# Designing a minibinder against GrpE from a Marinimicrobia bacterium

Target sequence: MSPKEDKKKKQVRKKENTPVKKGAKPVVKINKDKLVIEELAKQLTKLEDKQLRLKAEFENFRKRKEKEILDLIQYEGKDVLKAMISVVDDLERLYTAVEKNDEVDQSLKEGMALILSKVEKIFFDREVASFGEAGELLDSELHDALMVRQEEDKNDNEIIEVFEKGYKYRDRVIRHAKVVVNKT

Starting binder: MIEEVEKEYEKFVKFLEEARKKLEKKSPEAGKILAEAIEHFKKAKAEVEKLAEKLIGKGYPEVEVKEEMSNFFFESILPIADEYLEELKAL

Predicted starting complex, target first:
Amino acid sequence: MSPKEDKKKKQVRKKENTPVKKGAKPVVKINKDKLVIEELAKQLTKLEDKQLRLKAEFENFRKRKEKEILDLIQYEGKDVLKAMISVVDDLERLYTAVEKNDEVDQSLKEGMALILSKVEKIFFDREVASFGEAGELLDSELHDALMVRQEEDKNDNEIIEVFEKGYKYRDRVIRHAKVVVNKT
Amino acid sequence: MIEEVEKEYEKFVKFLEEARKKLEKKSPEAGKILAEAIEHFKKAKAEVEKLAEKLIGKGYPEVEVKEEMSNFFFESILPIADEYLEELKAL
Repeated sequence: MSPKEDKKKKQVRKKENTPVKKGAKPVVKINKDKLVIEELAKQLTKLEDKQLRLKAEFENFRKRKEKEILDLIQYEGKDVLKAMISVVDDLERLYTAVEKNDEVDQSLKEGMALILSKVEKIFFDREVASFGEAGELLDSELHDALMVRQEEDKNDNEIIEVFEKGYKYRDRVIRHAKVVVNKT
Repeated sequence: MIEEVEKEYEKFVKFLEEARKKLEKKSPEAGKILAEAIEHFKKAKAEVEKLAEKLIGKGYPEVEVKEEMSNFFFESILPIADEYLEELKAL
């Protein structure tokens, strides 16, 4: 020993691993403690690896569940999407009415605009896109032309005015846009 | 819908009705639009619940269906409505 002064532990590294393994009898307690520490370190590393793998599996599972929900909405939940779109239409109408009212605080108007921007991002992240803006060409798969007008500086079948935006989930139309088109 | 989402929904609808009453005093037009929005919001929740019952009736597990539908509704519309409501309190 010098068990109580064991500076020797730090300098044992220049000593070969093999002799220590081959039974340094006087250090049985020290060898036992070192083996336990090494085994615990290995177990810690193994558990850390398992944790990382479990975290990755959880994230993959979460992404798959999110996709399954969107697919269910597409096939079974068209009425849910239509109802949520109606709420968005109302919020946009409310913003417009409030924006014109000079008695409403500017910070309220800015907050409403931010909320609408967040709704657009949520729809984008869920692959719900709007369409039917002025300047688009009429497409019977996307738009319902409710009225026809004649404006000199616009193309034939160009959308002049939008009564109601259309929405689609991926390639599936949830609601057609309701528009006014140009006829030359 | 799970109980936590139901409680947040009820709290939100109650507050929207109070905000509508205040807004009507300043702008009858805006108050009317908010009343319509409240009714469409209630319809959106009802449609989510109807879809959940349809999926359960098709054999999907009830607990998982309710959780996923609650998460969809809560993450899609309910938190946005809470932020919008905070701005309306300034009225």

All structures, and every verdict on whether a mutation helped, hurt or preserved binding, were computed rather than measured.

## I33L+L91V

Binder I33, on helix 2, lay against target R93 and L94, while the binder's terminal L91 touched target L108. Set against the starting design, the first reference, this variant was a far weaker predicted binder. It had no reliably modelled binding mode, and either mutation could have been responsible.

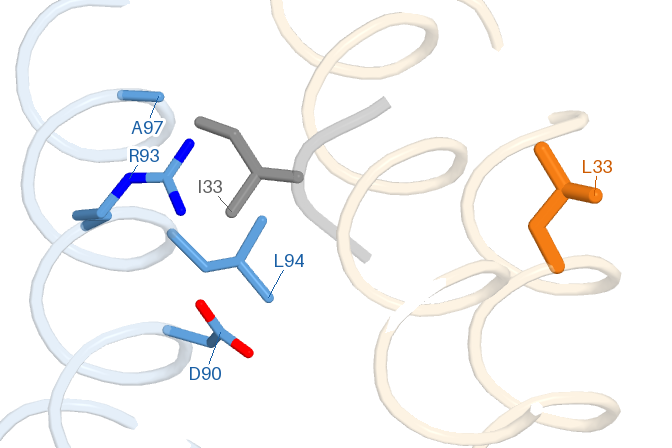
I33L laid onto the reference pose near target D90, R93, L94 and A97, with the old side chain gray, the new one orange and target residues blue, as in all close-ups. Only one of the repeated predictions is pictured each time, with dashes for its possible hydrogen bonds; only those that persist from model to model count as bonds in the text.

## I33L

The mutation beside target R93 and L94 was next made alone. Predicted recognition of the target was far poorer, again without a trustworthy pose. Leucine matches isoleucine in size and hydrophobicity but branches farther from the backbone, so this site probably depended on exact shape.

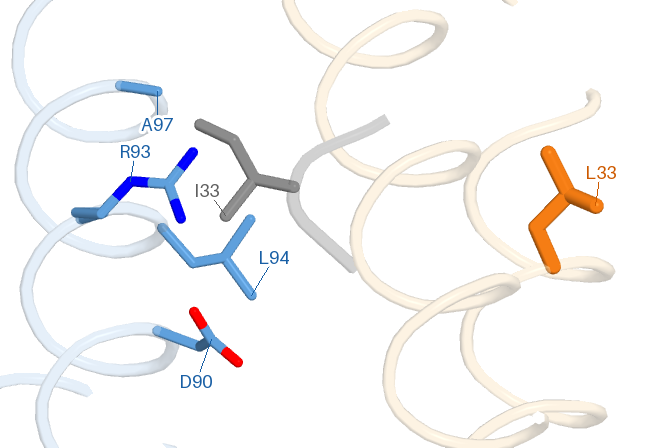
I33L overlaid on the reference pose, with target D90, R93, L94 and A97.

## I33L+Y84E

I33L was paired with a mutation of binder Y84, which reached from helix 3 to target L91, L94, M112 and I115. Modelled binding fell far short of the reference, and no convincing complex formed. A carboxylate should suit that hydrophobic patch poorly, but I33L alone did as badly, leaving the effect of Y84E unknown.

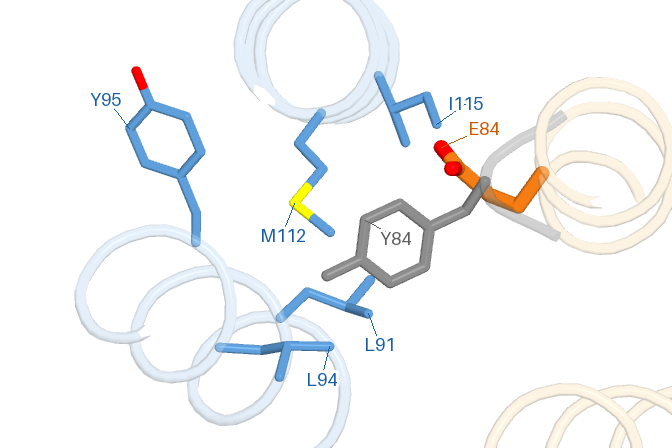
Y84E overlaid on the reference pose, with target L91, L94, Y95, M112 and I115.

## K54H+F72Y

Binder K54, on helix 2, formed a salt bridge with target E76, and binder F72, on helix 3, contacted target I73, M84 and R126. This variant was expected to bind more strongly and became the reference.

H54 hydrogen-bonded to target E76. Y72 rested against target I73, Q74 and R126, with a backbone hydrogen bond to R126, and neighboring binder F73 gained contact with target I73. Tyrosine may suit this partly polar surface by combining a ring with a hydroxyl, although neither mutation was tested alone.

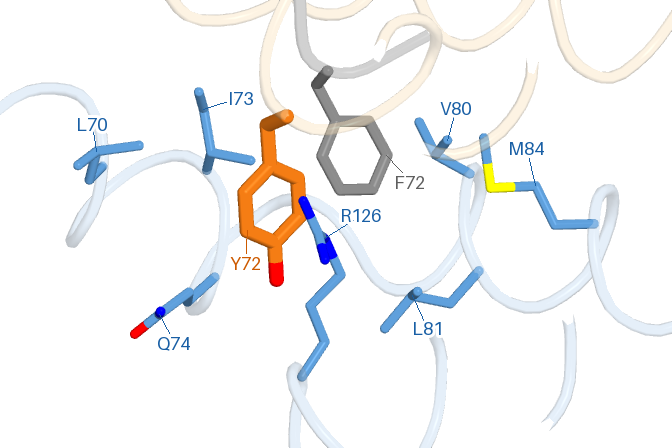
F72Y among target residues including I73, Q74, M84 and R126.

## L51V

Binder L51, on helix 2, lay against target E76 and V80. Shortening it to valine greatly diminished predicted binding. V51 touched target I73 instead, and the binder lost both the Y72 backbone hydrogen bond to target R126 and the F73 contact with target I73. Valine probably lacked the reach to maintain the original packing.

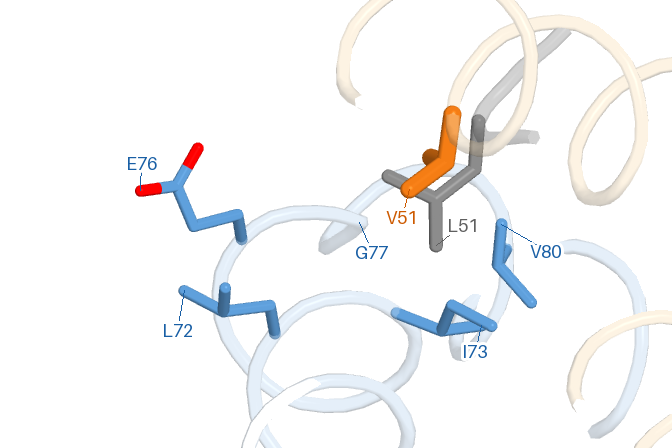
L51V with target L72, I73, E76, G77 and V80.

## A30D+L91V

Binder A30, on helix 2, only grazed target L94 and V98, and binder L91 now lay against target D105. The prediction placed this design far below the reference. D30 pressed against target L94, while V91 had no lasting contact. A charge beside a hydrophobic residue is a plausible cost, but the shortened terminal side chain may also have contributed.

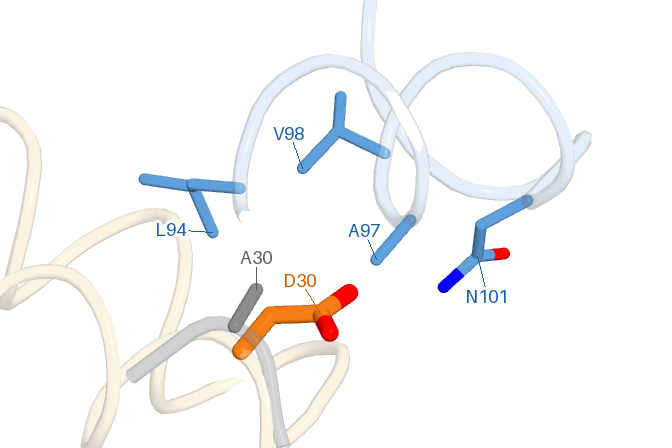
A30D with target L94, A97, V98 and N101.

## A37V+E83W

Binder A37, on helix 2, sat against target D90 and made a backbone hydrogen bond to it. Binder E83, on helix 3, just brushed target L114. Compared with the reference, the variant was a weaker predicted binder.

V37 touched target D90 and L91 without the hydrogen bond, W83 reached target I115, and binder I33 lost contact with target D90. Valine may have crowded a closely fitting spot, though the tryptophan's role could not be separated.

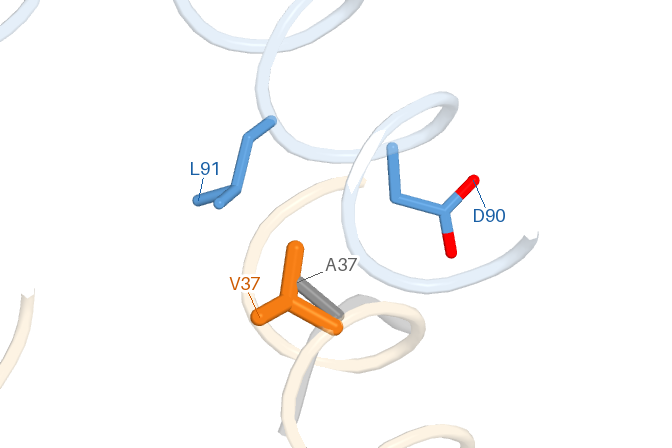
A37V with target D90 and L91.

## E36I

Binder E36, on helix 2, formed a salt bridge with target R93 while lying near the like-charged target D90. With isoleucine there, computed recognition was far poorer and the binder could not be placed reliably. The salt bridge was apparently worth more than any relief from repulsion.

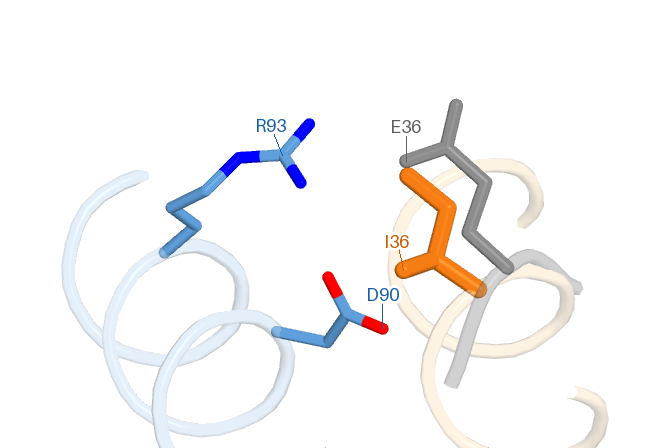
E36I overlaid on the reference pose, with target D90 and R93.

## L55I

Binder L55, late in helix 2, contacted target L72. The variant outperformed the reference in predicted binding and replaced it, carrying K54H+F72Y+L55I forward.

I55 touched both target L72 and I73. In the nearby binder loop, Y60 gained a hydrogen bond to target E68 and a contact with target I69. Isoleucine's branching probably fitted this hydrophobic pair better, echoing the sensitivity to shape at binder position 33.

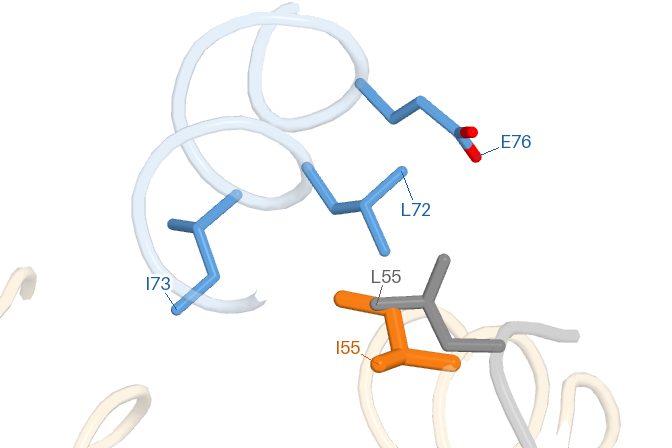
L55I with target L72, I73 and E76.

## L16M

Binder L16, on helix 1, lay at the fringe of target M112 and I115. The methionine variant was expected to bind more weakly than the reference. M16 made no persistent target contact, and binder F12, F15 and L23 lost their contacts with target I115, M112 and V104, respectively. Leucine may have helped position helix 1, an indirect role that new contacts on helix 3 did not replace.

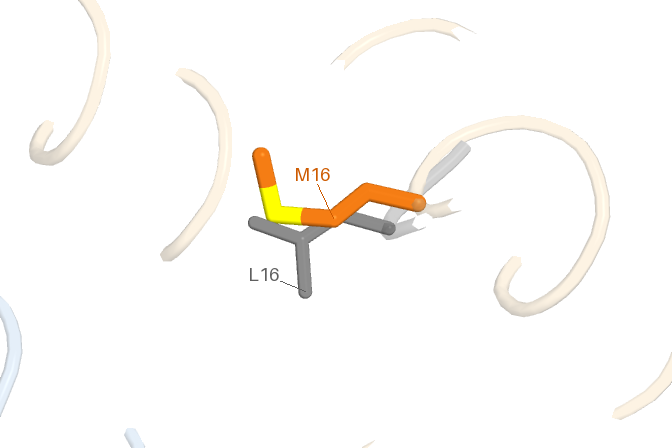
L16M with the old binder laid onto the new pose and no target residue close enough to draw.

## K22R+E64R

Binder K22, on helix 1, skimmed target L108, and binder E64, on helix 3, sat near the like-charged target E66. Predicted binding was preserved, and the reference stayed. R22 remained peripheral. R64 formed a salt bridge with target E66 and touched target I69, but also approached target R62, so attraction and repulsion may have cancelled.

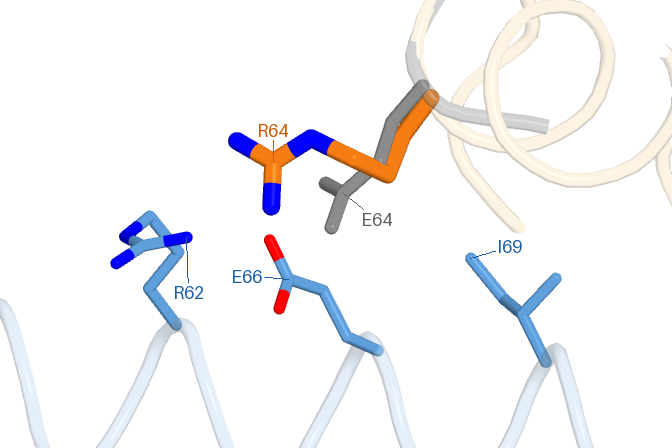
E64R with target R62, E66 and I69.

## Y84K

In the current reference, binder Y84 lay against target E110, G111 and L114. The lysine variant was computed to be about level with the reference and was not kept. K84 only brushed target G111 and L114, while binder E75 gained a salt bridge with target R126. Either the ring contributed little in this pose or that bridge compensated.

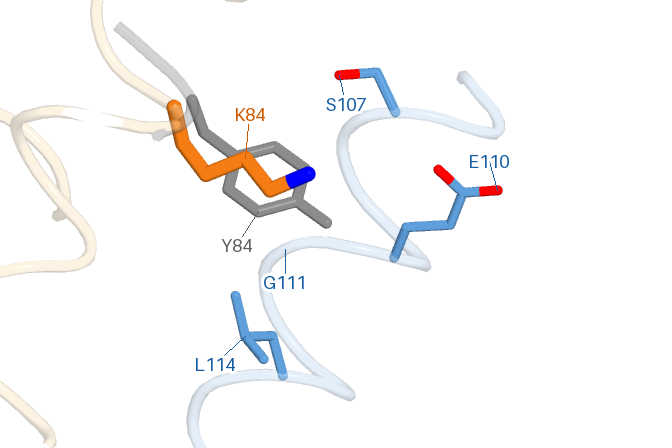
Y84K with target S107, E110, G111 and L114.

## K26V

Binder K26, on helix 1, touched the target loop at E103 and V104 and hydrogen-bonded to the E103 backbone. The variant was a roughly equivalent predicted binder, leaving the reference unchanged. V26 kept both packing contacts without the hydrogen bond, suggesting that the bond was dispensable or offset by small gains elsewhere.

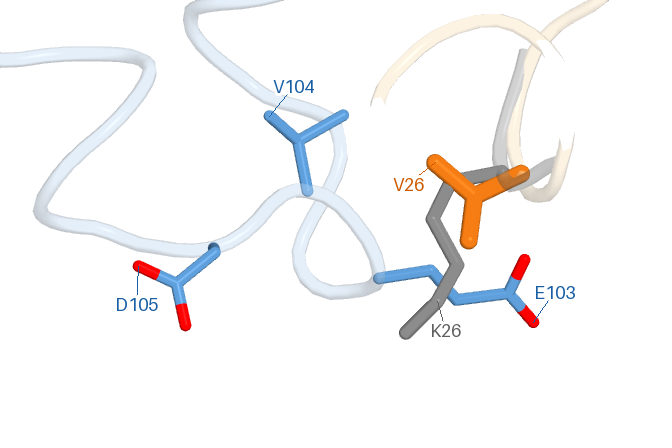
K26V with target E103, V104 and D105.

## A44G

Binder A44, midway along helix 2, faced target A83. With glycine, predicted recognition was poorer. G44 scarcely reached target V80 and A83, and the binder lost more distant contacts with target L81, M112 and L114. Removing the methyl group probably left a gap, and glycine may also have loosened the helix.

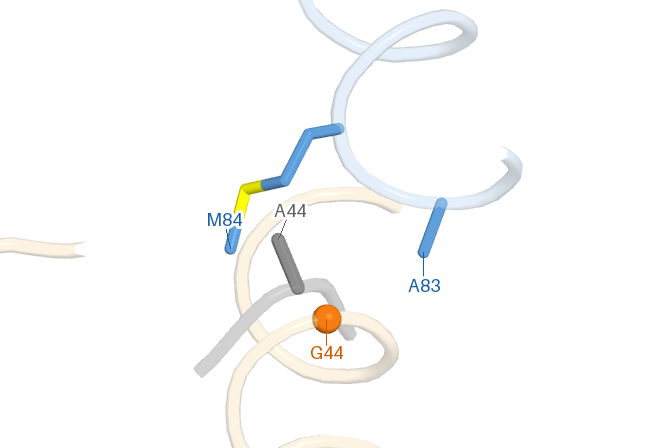
A44G with target A83 and M84.

## I33W

Binder I33 now nestled against target D90, R93 and L94. The tryptophan variant greatly underperformed the reference in modelled binding and yielded no dependable pose. Together with I33L, this suggested a closely fitted site that accepted neither different branching nor a large ring.

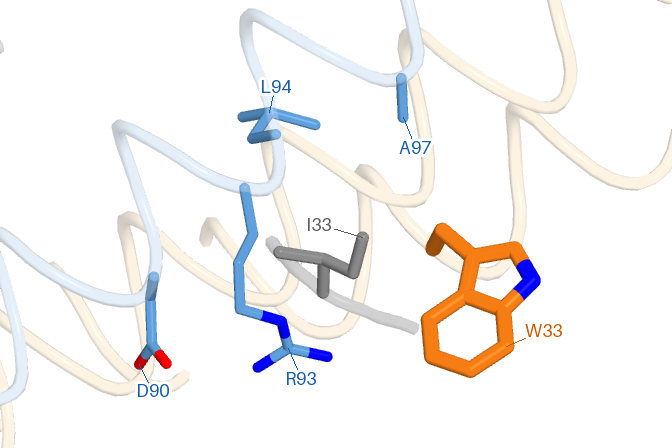
I33W overlaid on the reference pose, with target D90, R93, L94 and A97.

## L23K+F41W

Binder L23, on helix 1, contacted target V104 and L108, and binder F41, on helix 2, contacted target V87 and I115. Far weaker binding was expected for this variant, whose placement on the target remained unresolved. Lysine brought charge to one hydrophobic patch and tryptophan brought bulk to another, and either could explain the loss.

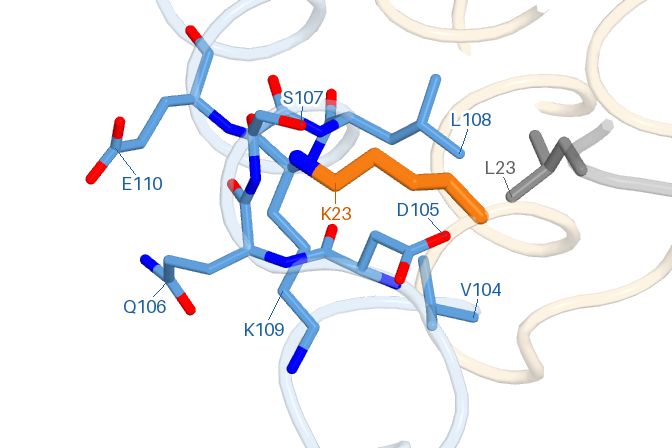
L23K overlaid on the reference pose, with target residues including V104, D105 and L108.

## A37I+I55A

Binder A37 held its backbone hydrogen bond to target D90, while binder I55 covered target L72 and I73. The double mutation sharply diminished predicted binding.

I37 touched target D90, L91 and L94 but lost the hydrogen bond, as V37 had, and binder L34 parted from target L94 and M112. A55 hardly reached target L72. Crowding at one site and lost packing at the other were both plausible causes.

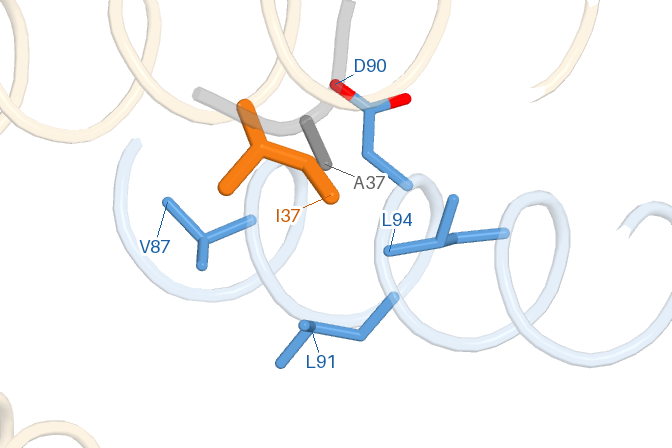
A37I with target V87, D90, L91 and L94.

## The final design and the target's preferences

The best design overall was K54H+F72Y+L55I, which was predicted to bind far better than the start and had a confidently modelled interface.

Final binder: MIEEVEKEYEKFVKFLEEARKKLEKKSPEAGKILAEAIEHFKKAKAEVEKLAEHIIGKGYPEVEVKEEMSNYFFESILPIADEYLEELKAL

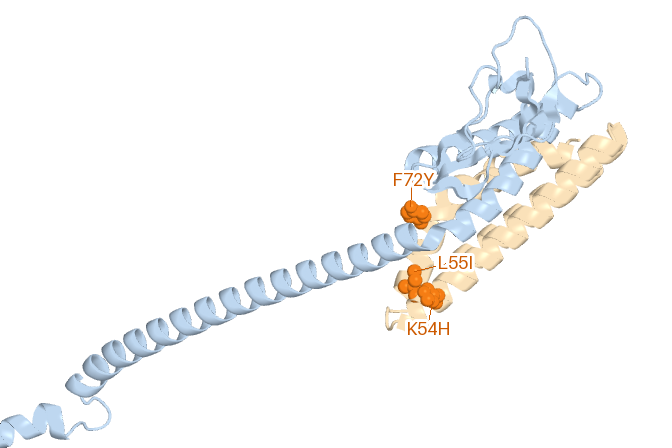
The final complex, with the target pale blue, the binder pale orange and the side chains that differ from the start as orange spheres.

The predictions favored a closely fitted helix 2. Binder position 33 wanted isoleucine against target R93 and L94, position 36 an acidic partner for target R93, and position 44 alanine rather than glycine opposite target A83. Leucine suited binder position 51 beside target V80, and isoleucine suited position 55 on target L72 and I73. Binder H54 and Y72 were favored as a pair, offering hydrogen bonds to target E76 and R126. Binder L16 seemed to support the interface indirectly.

Evidence from paired mutations was less certain, but it favored keeping binder positions 30 and 37 small, position 23 hydrophobic and position 41 phenylalanine. Binder positions 22, 26, 64 and 84 tolerated the substitutions in the final reference without predicted gain. Overall, the predictions argued against shortening well-packed side chains, adding bulk at tight sites, placing charge against hydrophobic patches, or assuming that leucine and isoleucine were interchangeable.